User: What surface does this antibody Fv cover on its target, an outer membrane lipoprotein BamD-like domain-containing protein from Nitrospirota?

Target: MLSASQGWQFWNSMGDITSTSDPFKLLNLANEFDRAGVLTYAIELYIKILDQYPDTLEAVAARLAVFLIAKRYENEGNKETAISLVRKVTVIANENC

Starting antibody: VH: QVQLQESGPGLVKPSETLSLTCTVSGFEVGVYPLHWVRQAPGKGLEWLGVIAVTGTTDYNTPFTSRLTISVDTSKNQFSLKLSSVTAADTAVYYCARERRNAFDHWGQGTLVTVSS VL: EIVLTQSPDFQSVTPKEKVTITCRASQSVKNYLHWYQQKPDQSPKLLIKHASTLESGIPSRFSGSGSGTDFTLTINSLEAEDAATYYCQQTKSSLLTFGQGTKLEIK

Co-folded model of the target and the binder:
Amino acid sequence: MLSASQGWQFWNSMGDITSTSDPFKLLNLANEFDRAGVLTYAIELYIKILDQYPDTLEAVAARLAVFLIAKRYENEGNKETAISLVRKVTVIANENC
Amino acid sequence: QVQLQESGPGLVKPSETLSLTCTVSGFEVGVYPLHWVRQAPGKGLEWLGVIAVTGTTDYNTPFTSRLTISVDTSKNQFSLKLSSVTAADTAVYYCARERRNAFDHWGQGTLVTVSS
Amino acid sequence: EIVLTQSPDFQSVTPKEKVTITCRASQSVKNYLHWYQQKPDQSPKLLIKHASTLESGIPSRFSGSGSGTDFTLTINSLEAEDAATYYCQQTKSSLLTFGQGTKLEIK
Repeated sequence: MLSASQGWQFWNSMGDITSTSDPFKLLNLANEFDRAGVLTYAIELYIKILDQYPDTLEAVAARLAVFLIAKRYENEGNKETAISLVRKVTVIANENC
Repeated sequence: QVQLQESGPGLVKPSETLSLTCTVSGFEVGVYPLHWVRQAPGKGLEWLGVIAVTGTTDYNTPFTSRLTISVDTSKNQFSLKLSSVTAADTAVYYCARERRNAFDHWGQGTLVTVSS
Repeated sequence: EIVLTQSPDFQSVTPKEKVTITCRASQSVKNYLHWYQQKPDQSPKLLIKHASTLESGIPSRFSGSGSGTDFTLTINSLEAEDAATYYCQQTKSSLLTFGQGTKLEIK
């Protein structure tokens, strides 16, 4: 499991991959950050999948993953962050229809 | 209707900090990545940096020590600060929204002149 | 850094002719290559995304093709309003870059 510090170093070394990778590679990387607890990077990658590859199985998985992250924030008492995440996903979904 | 508009002083003295604000309407800051791009008079487009939906920033290599991009969600704005400016920083500055990997909306641009 | 080199830098063209502008990347950008039009004293405007996808509201005389390192913007039957500078942009790398631009003028 990556610490926050190790996630930052990993993110920097993966820069080109994270900006233009196909949705399967992006999803795998997002899931690795999610499991490592580096949620800011995981969320950014999941949202990139939703915006750039909206009609894919990876987008379905990414949407679920963001909702699960929002649920974890809500359970920890961080309701504002949870609401913000759900709204971001909802806005992107509406604009892609 | 999506709109972006740059604002700030048009004249900045050398060695001071260039500070610009982009006000957006038709969408909320923090939903899409937001970029700054500049264009020196008679020259091409130069990407400066981005603030991602999570608030994470990434800057073009020459600007990593001088550039700060930030967001103010309460005002629906994001901002650029570029420190220690020289005449080489004279340019039209644009803010732009990234959607589906391309810059689909741009501000009208604001000219900033760095002069004594 | 991925360098984008456009050709030509400048072209003076007659209305109704076909115009071709090229963009060559120093390494593969797959299809993460976009085209913008900038008319004098205006901001850039998105024309083509992902090499060949026409942005909504852009006239069908504009088209794009290519993948990897070699890309082409084509204007079929040039109109006077197409006088502008055209830029390619790659977004494959997190370090975004633009081509140097191609200025089109009407004869």

Model: It covers a mostly helical surface of charged, polar and hydrophobic side chains, around target Trp11 to Thr20, Thr40 to Pro54 and Arg87 to Asn96. All structures and outcomes here are computed predictions, plausible but unverified by measurement.

HC and LC mark the antibody's heavy and light chains, and numbering is sequential along each chain. Each variant is compared with the template, the best design so far.

User: Take HC Thr56 to Ile with HC Arg100 to Gly. The starting antibody has no reliable pose, so their contacts are unknown. Is this variant a better binder?

Model: No, it is predicted to be poorer. Its pose is also uncertain, and neither replacement can be singled out.

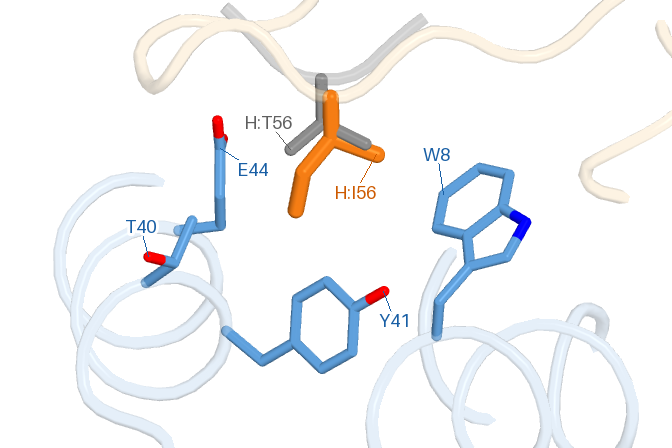
HC Thr56 to Ile, with the old side chain gray, the new one orange, and target Trp8, Thr40, Tyr41 and Glu44 blue. Throughout, dashed lines are the polar contacts of just the one model drawn; the description keeps to bonds found in a majority of the models.

User: Would you keep or drop HC Val31 to Trp, again with no known contacts?

Model: Drop it; predicted binding suffers. Without a dependable pose, the reason is unclear.

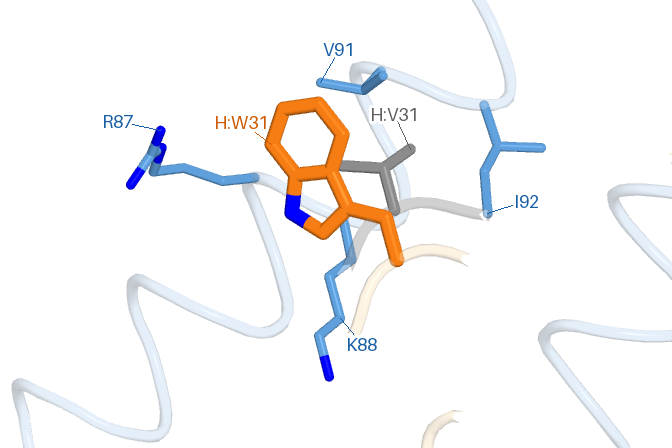
HC Val31 to Trp, with target Arg87, Lys88, Val91 and Ile92.

User: True or false: with HC Asp58 to Asn, whose contacts are likewise unknown, the antibody binds less well than the template.

Model: False; it is predicted to bind better and becomes the template. The antibody now has a credible pose, in which HC Asn58 just grazes target Asn12. An amide may suit this spot better than a carboxylate, but so faint a contact explains little.

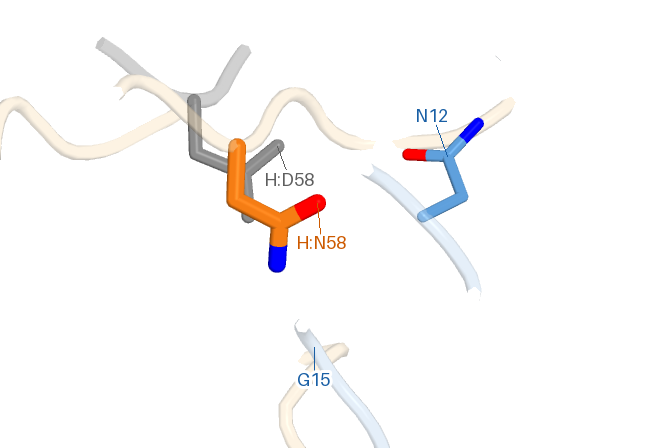
HC Asp58 to Asn, with target Asn12 and Gly15.

User: Consider HC Arg99 to Leu with LC Lys92 to Ser. The arginine forms a salt bridge with target Glu95 and hydrogen-bonds to its backbone and to Asn96. The lysine's backbone bonds to target Ser19. Is this better?

Model: No, predicted binding is far poorer, and the pose becomes uncertain. Leucine cannot make arginine's polar contacts, a likely cost, though the LC replacement may contribute.

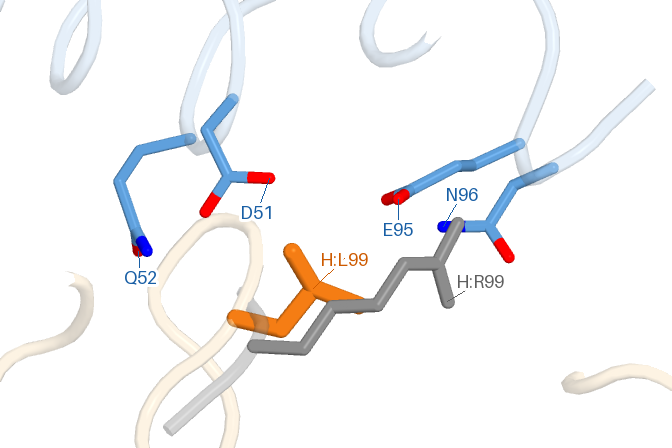
HC Arg99 to Leu, with target Asp51, Gln52, Glu95 and Asn96.

User: Keep or drop HC Asn58 to Thr, where the asparagine brushes target Asn12?

Model: Drop it; modelled binding suffers greatly, with no trustworthy pose. Threonine is also neutral, so asparagine's advantage probably involves its shape or amide group, beyond lacking a charge.

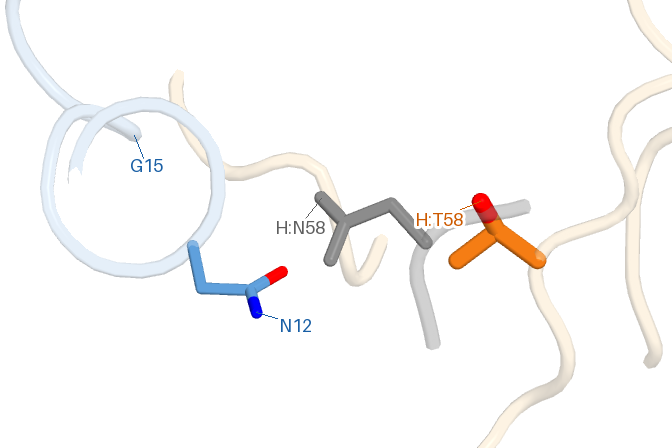
HC Asn58 to Thr, with target Asn12 and Gly15.

User: HC Thr54 rests against target Thr40, Ile43 and Glu44, and HC Asn101 against target Gln52. True or false: HC Thr54 to Ser with HC Asn101 to Asp weakens binding.

Model: True, it is predicted to bind much less well and cannot be placed reliably. Serine loses a packing methyl, while aspartate may be repelled by target Asp51. Either could be responsible.

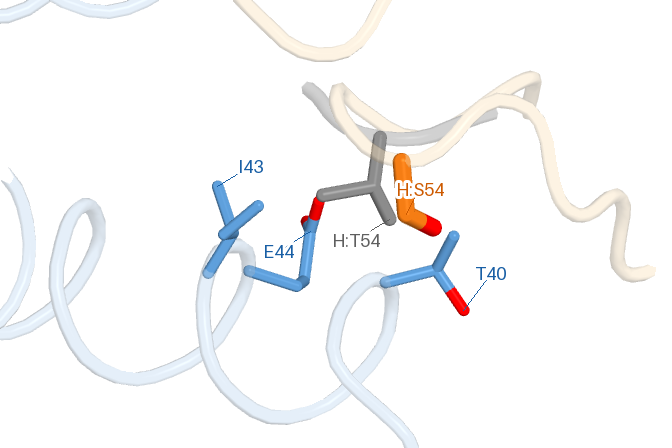
HC Thr54 to Ser, with target Thr40, Ile43 and Glu44.

User: Does HC Tyr32 to Leu make a better binder? The tyrosine lies against target Asp51 and Glu95, hydrogen-bonding to the latter.

Model: No, a far poorer one is predicted, with no settled pose. Leucine lacks both the ring and the hydroxyl, which probably suit this acidic patch.

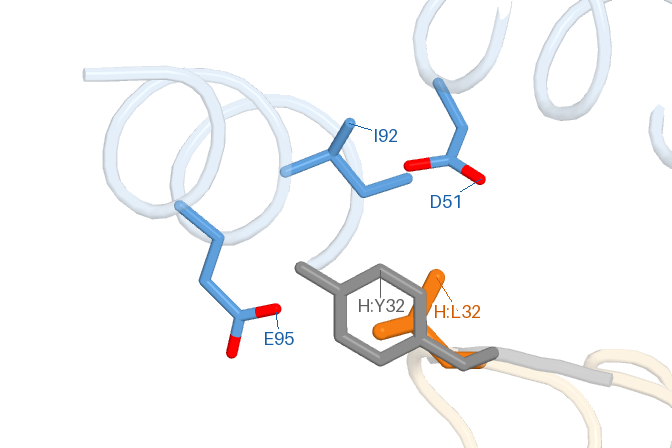
HC Tyr32 to Leu, with target Asp51, Ile92 and Glu95.

User: Would you keep HC Tyr32 to Leu combined with HC Arg99 to Lys? Both original residues bond to target Glu95.

Model: Drop it; computed binding falls sharply and the pose is unresolved. The leucine alone already does such damage, so lysine's effect cannot be read here.

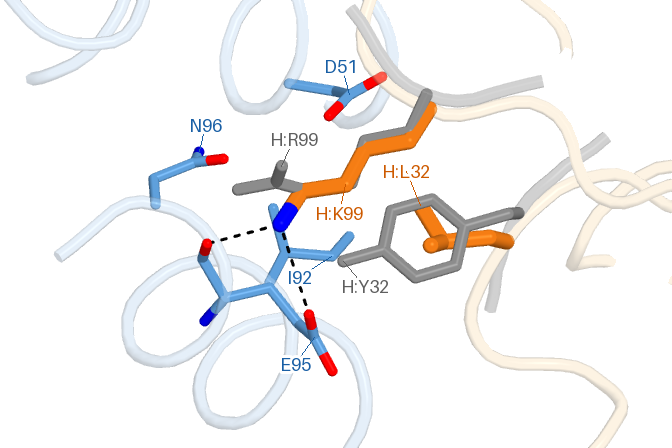
HC Tyr32 to Leu and HC Arg99 to Lys, with target Asp51, Ile92, Glu95 and Asn96.

User: True or false: HC Thr54 to Phe, at the contact with target Thr40, Ile43 and Glu44, weakens binding.

Model: True, predicted binding is far weaker, with no reliable placement. The ring is probably too bulky for a site that accommodates threonine.

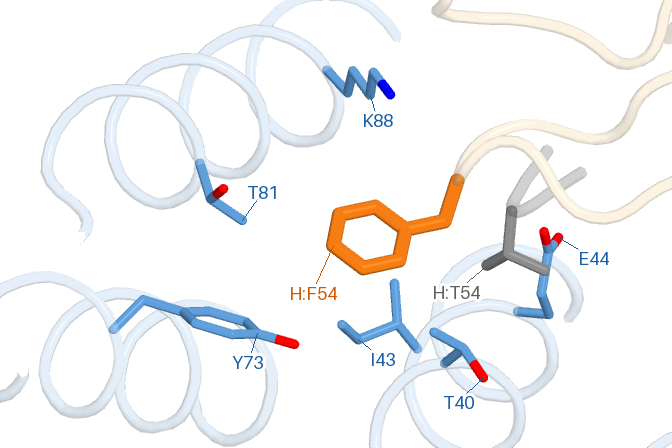
HC Thr54 to Phe, with target residues including Thr40, Ile43 and Glu44.

User: Is HC Thr56 to Ile alone better than the template? The threonine hydrogen-bonds to target Glu44.

Model: Yes, it is predicted to be far better, and becomes the template. Isoleucine packs against target Trp8, Tyr41 and Glu44. HC Tyr32 also gains contact with target Ile92, and HC Val53 with target Lys88. Covering aromatic surface likely outweighs the lost hydrogen bond. The earlier loss with this replacement may therefore reflect its partner HC Gly100, or the presence of HC Asp58.

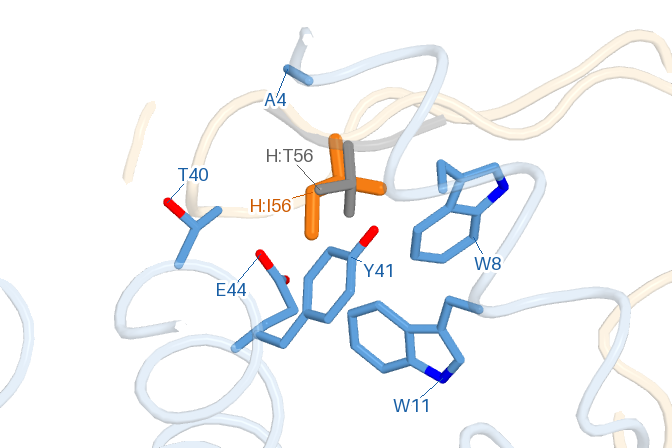
HC Thr56 to Ile, with target residues including Trp8, Trp11, Tyr41 and Glu44.

User: Keep or drop HC Arg100 to Val? The arginine hydrogen-bonds to target Asp51, through both residues' backbones, and to target Asn96.

Model: Drop it; expected binding suffers badly and the pose is uncertain. Valine presumably lacks the reach and polar groups to link those two target residues.

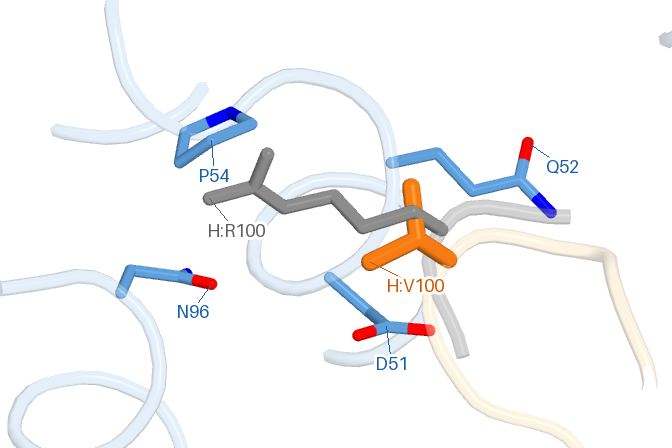
HC Arg100 to Val, with target Asp51, Gln52, Pro54 and Asn96.

User: HC Val31 nestles against target Lys88, Val91 and Ile92. True or false: HC Val31 to Asp binds less well.

Model: True, by a large predicted margin, with no dependable pose. Burying a charge against hydrophobic side chains is probably costly despite the nearby lysine. Since tryptophan also loses in the starting antibody, a small nonpolar residue seems preferred.

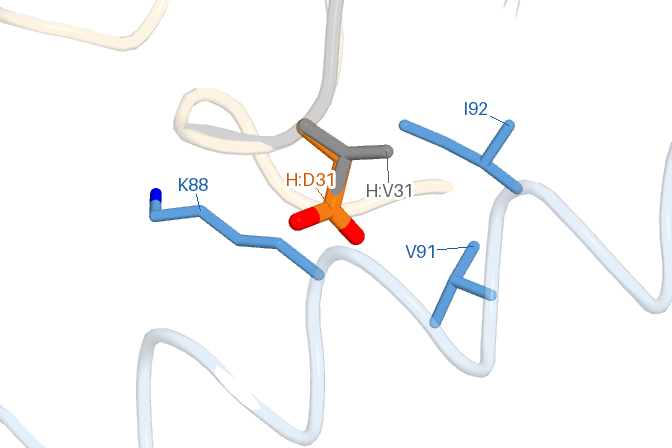
HC Val31 to Asp, laid onto the template's pose, with target Lys88, Val91 and Ile92.

User: Is HC Thr57 to Arg with HC Arg99 to Lys better? The threonine's backbone bonds to target Trp8, and the arginine engages target Glu95 and Asn96.

Model: No, it is modelled as poorer. HC Arg57 retains the backbone bond. HC Lys99 keeps the salt bridge but loses the hydrogen bonds to target Asn96 and the Glu95 backbone. Target Trp8 trades HC Ile56 for HC Thr64, and HC Tyr32 leaves target Ile92. Lysine's single amine may not replace arginine's branched bonding group, though either replacement could contribute.

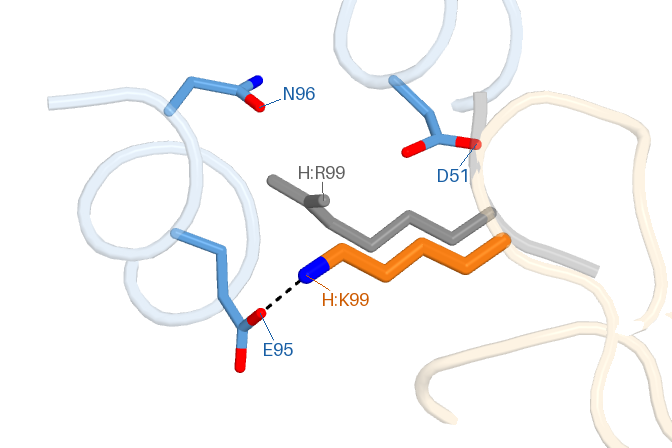
HC Arg99 to Lys, with target Asp51, Glu95 and Asn96.

User: Keep or drop LC Lys92 to Asn? The lysine forms a salt bridge with target Asp16, touches target Thr20 and bonds through its backbone to target Ser19.

Model: Either way; predicted binding hardly shifts, so the template stays. Only the backbone bond survives, suggesting that the salt bridge and packing add little.

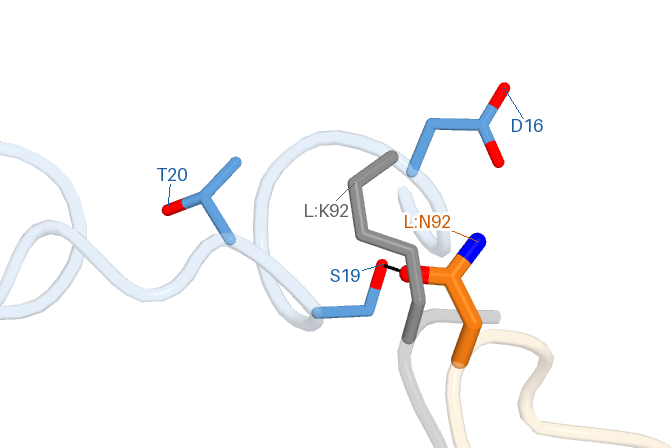
LC Lys92 to Asn, with target Asp16, Ser19 and Thr20.

User: HC Ala52 touches target Glu44, while LC Tyr32 leans on target Thr20 and hydrogen-bonds to its backbone and to target Tyr53. True or false: HC Ala52 to Gly with LC Tyr32 to His weakens binding.

Model: False; predicted binding improves, and both are carried forward. HC Gly52 only skims target Glu44, and LC His32 bonds to the backbone of target Ser19. HC Val53 shifts its packing from target Lys88 to Glu44, and HC Ile56 loses target Trp8. The smaller residues may let the loops settle differently, but neither can take sole credit.

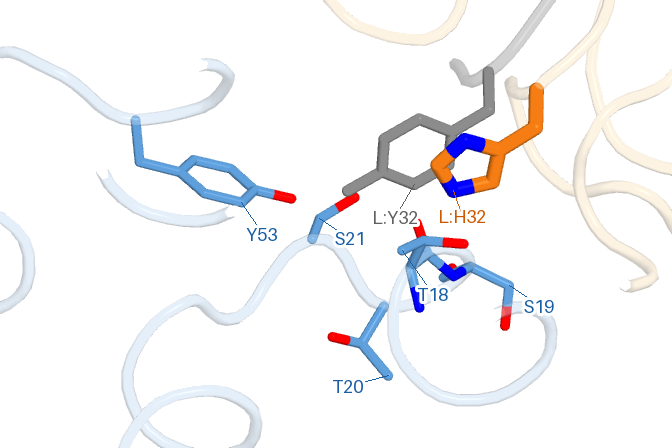
LC Tyr32 to His, with target residues including Ser19, Thr20 and Tyr53.

User: Which design is best overall?

Model: The one combining HC Asp58 to Asn, HC Thr56 to Ile, HC Ala52 to Gly and LC Tyr32 to His. It is predicted to bind far better than the start, with a confidently modelled interface.

Its sequence: VH: QVQLQESGPGLVKPSETLSLTCTVSGFEVGVYPLHWVRQAPGKGLEWLGVIGVTGITNYNTPFTSRLTISVDTSKNQFSLKLSSVTAADTAVYYCARERRNAFDHWGQGTLVTVSS VL: EIVLTQSPDFQSVTPKEKVTITCRASQSVKNHLHWYQQKPDQSPKLLIKHASTLESGIPSRFSGSGSGTDFTLTINSLEAEDAATYYCQQTKSSLLTFGQGTKLEIK

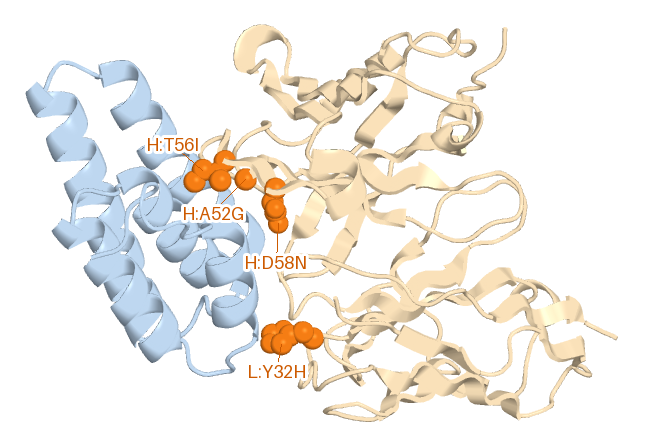
The whole final complex, with the target pale blue, the antibody pale orange and side chains that differ from the start as orange spheres.

User: What does this target want from a binder?

Model: The predictions favor an interface carried mainly by HC. Around target Asp51, Glu95 and Asn96, they favor long hydrogen-bond donors, HC Arg99 and HC Arg100, alongside aromatic HC Tyr32. Hydrophobic patches suit aliphatic residues: HC Val31 against target Val91 and Ile92, and HC Ile56 against target Trp11, Thr40 and Tyr41. Compact polar residues fit elsewhere, with HC Thr54 bonding to target Glu44 and HC Asn58 resting on target Trp11. HC Gly52 and LC His32 are favored as a pair, while LC position 92 tolerates losing its charge.

The predictions argue against bulk or negative charge at HC position 31, leucine at HC position 32, a large ring at HC position 54, aspartate or threonine at HC position 58, and shortening either arginine.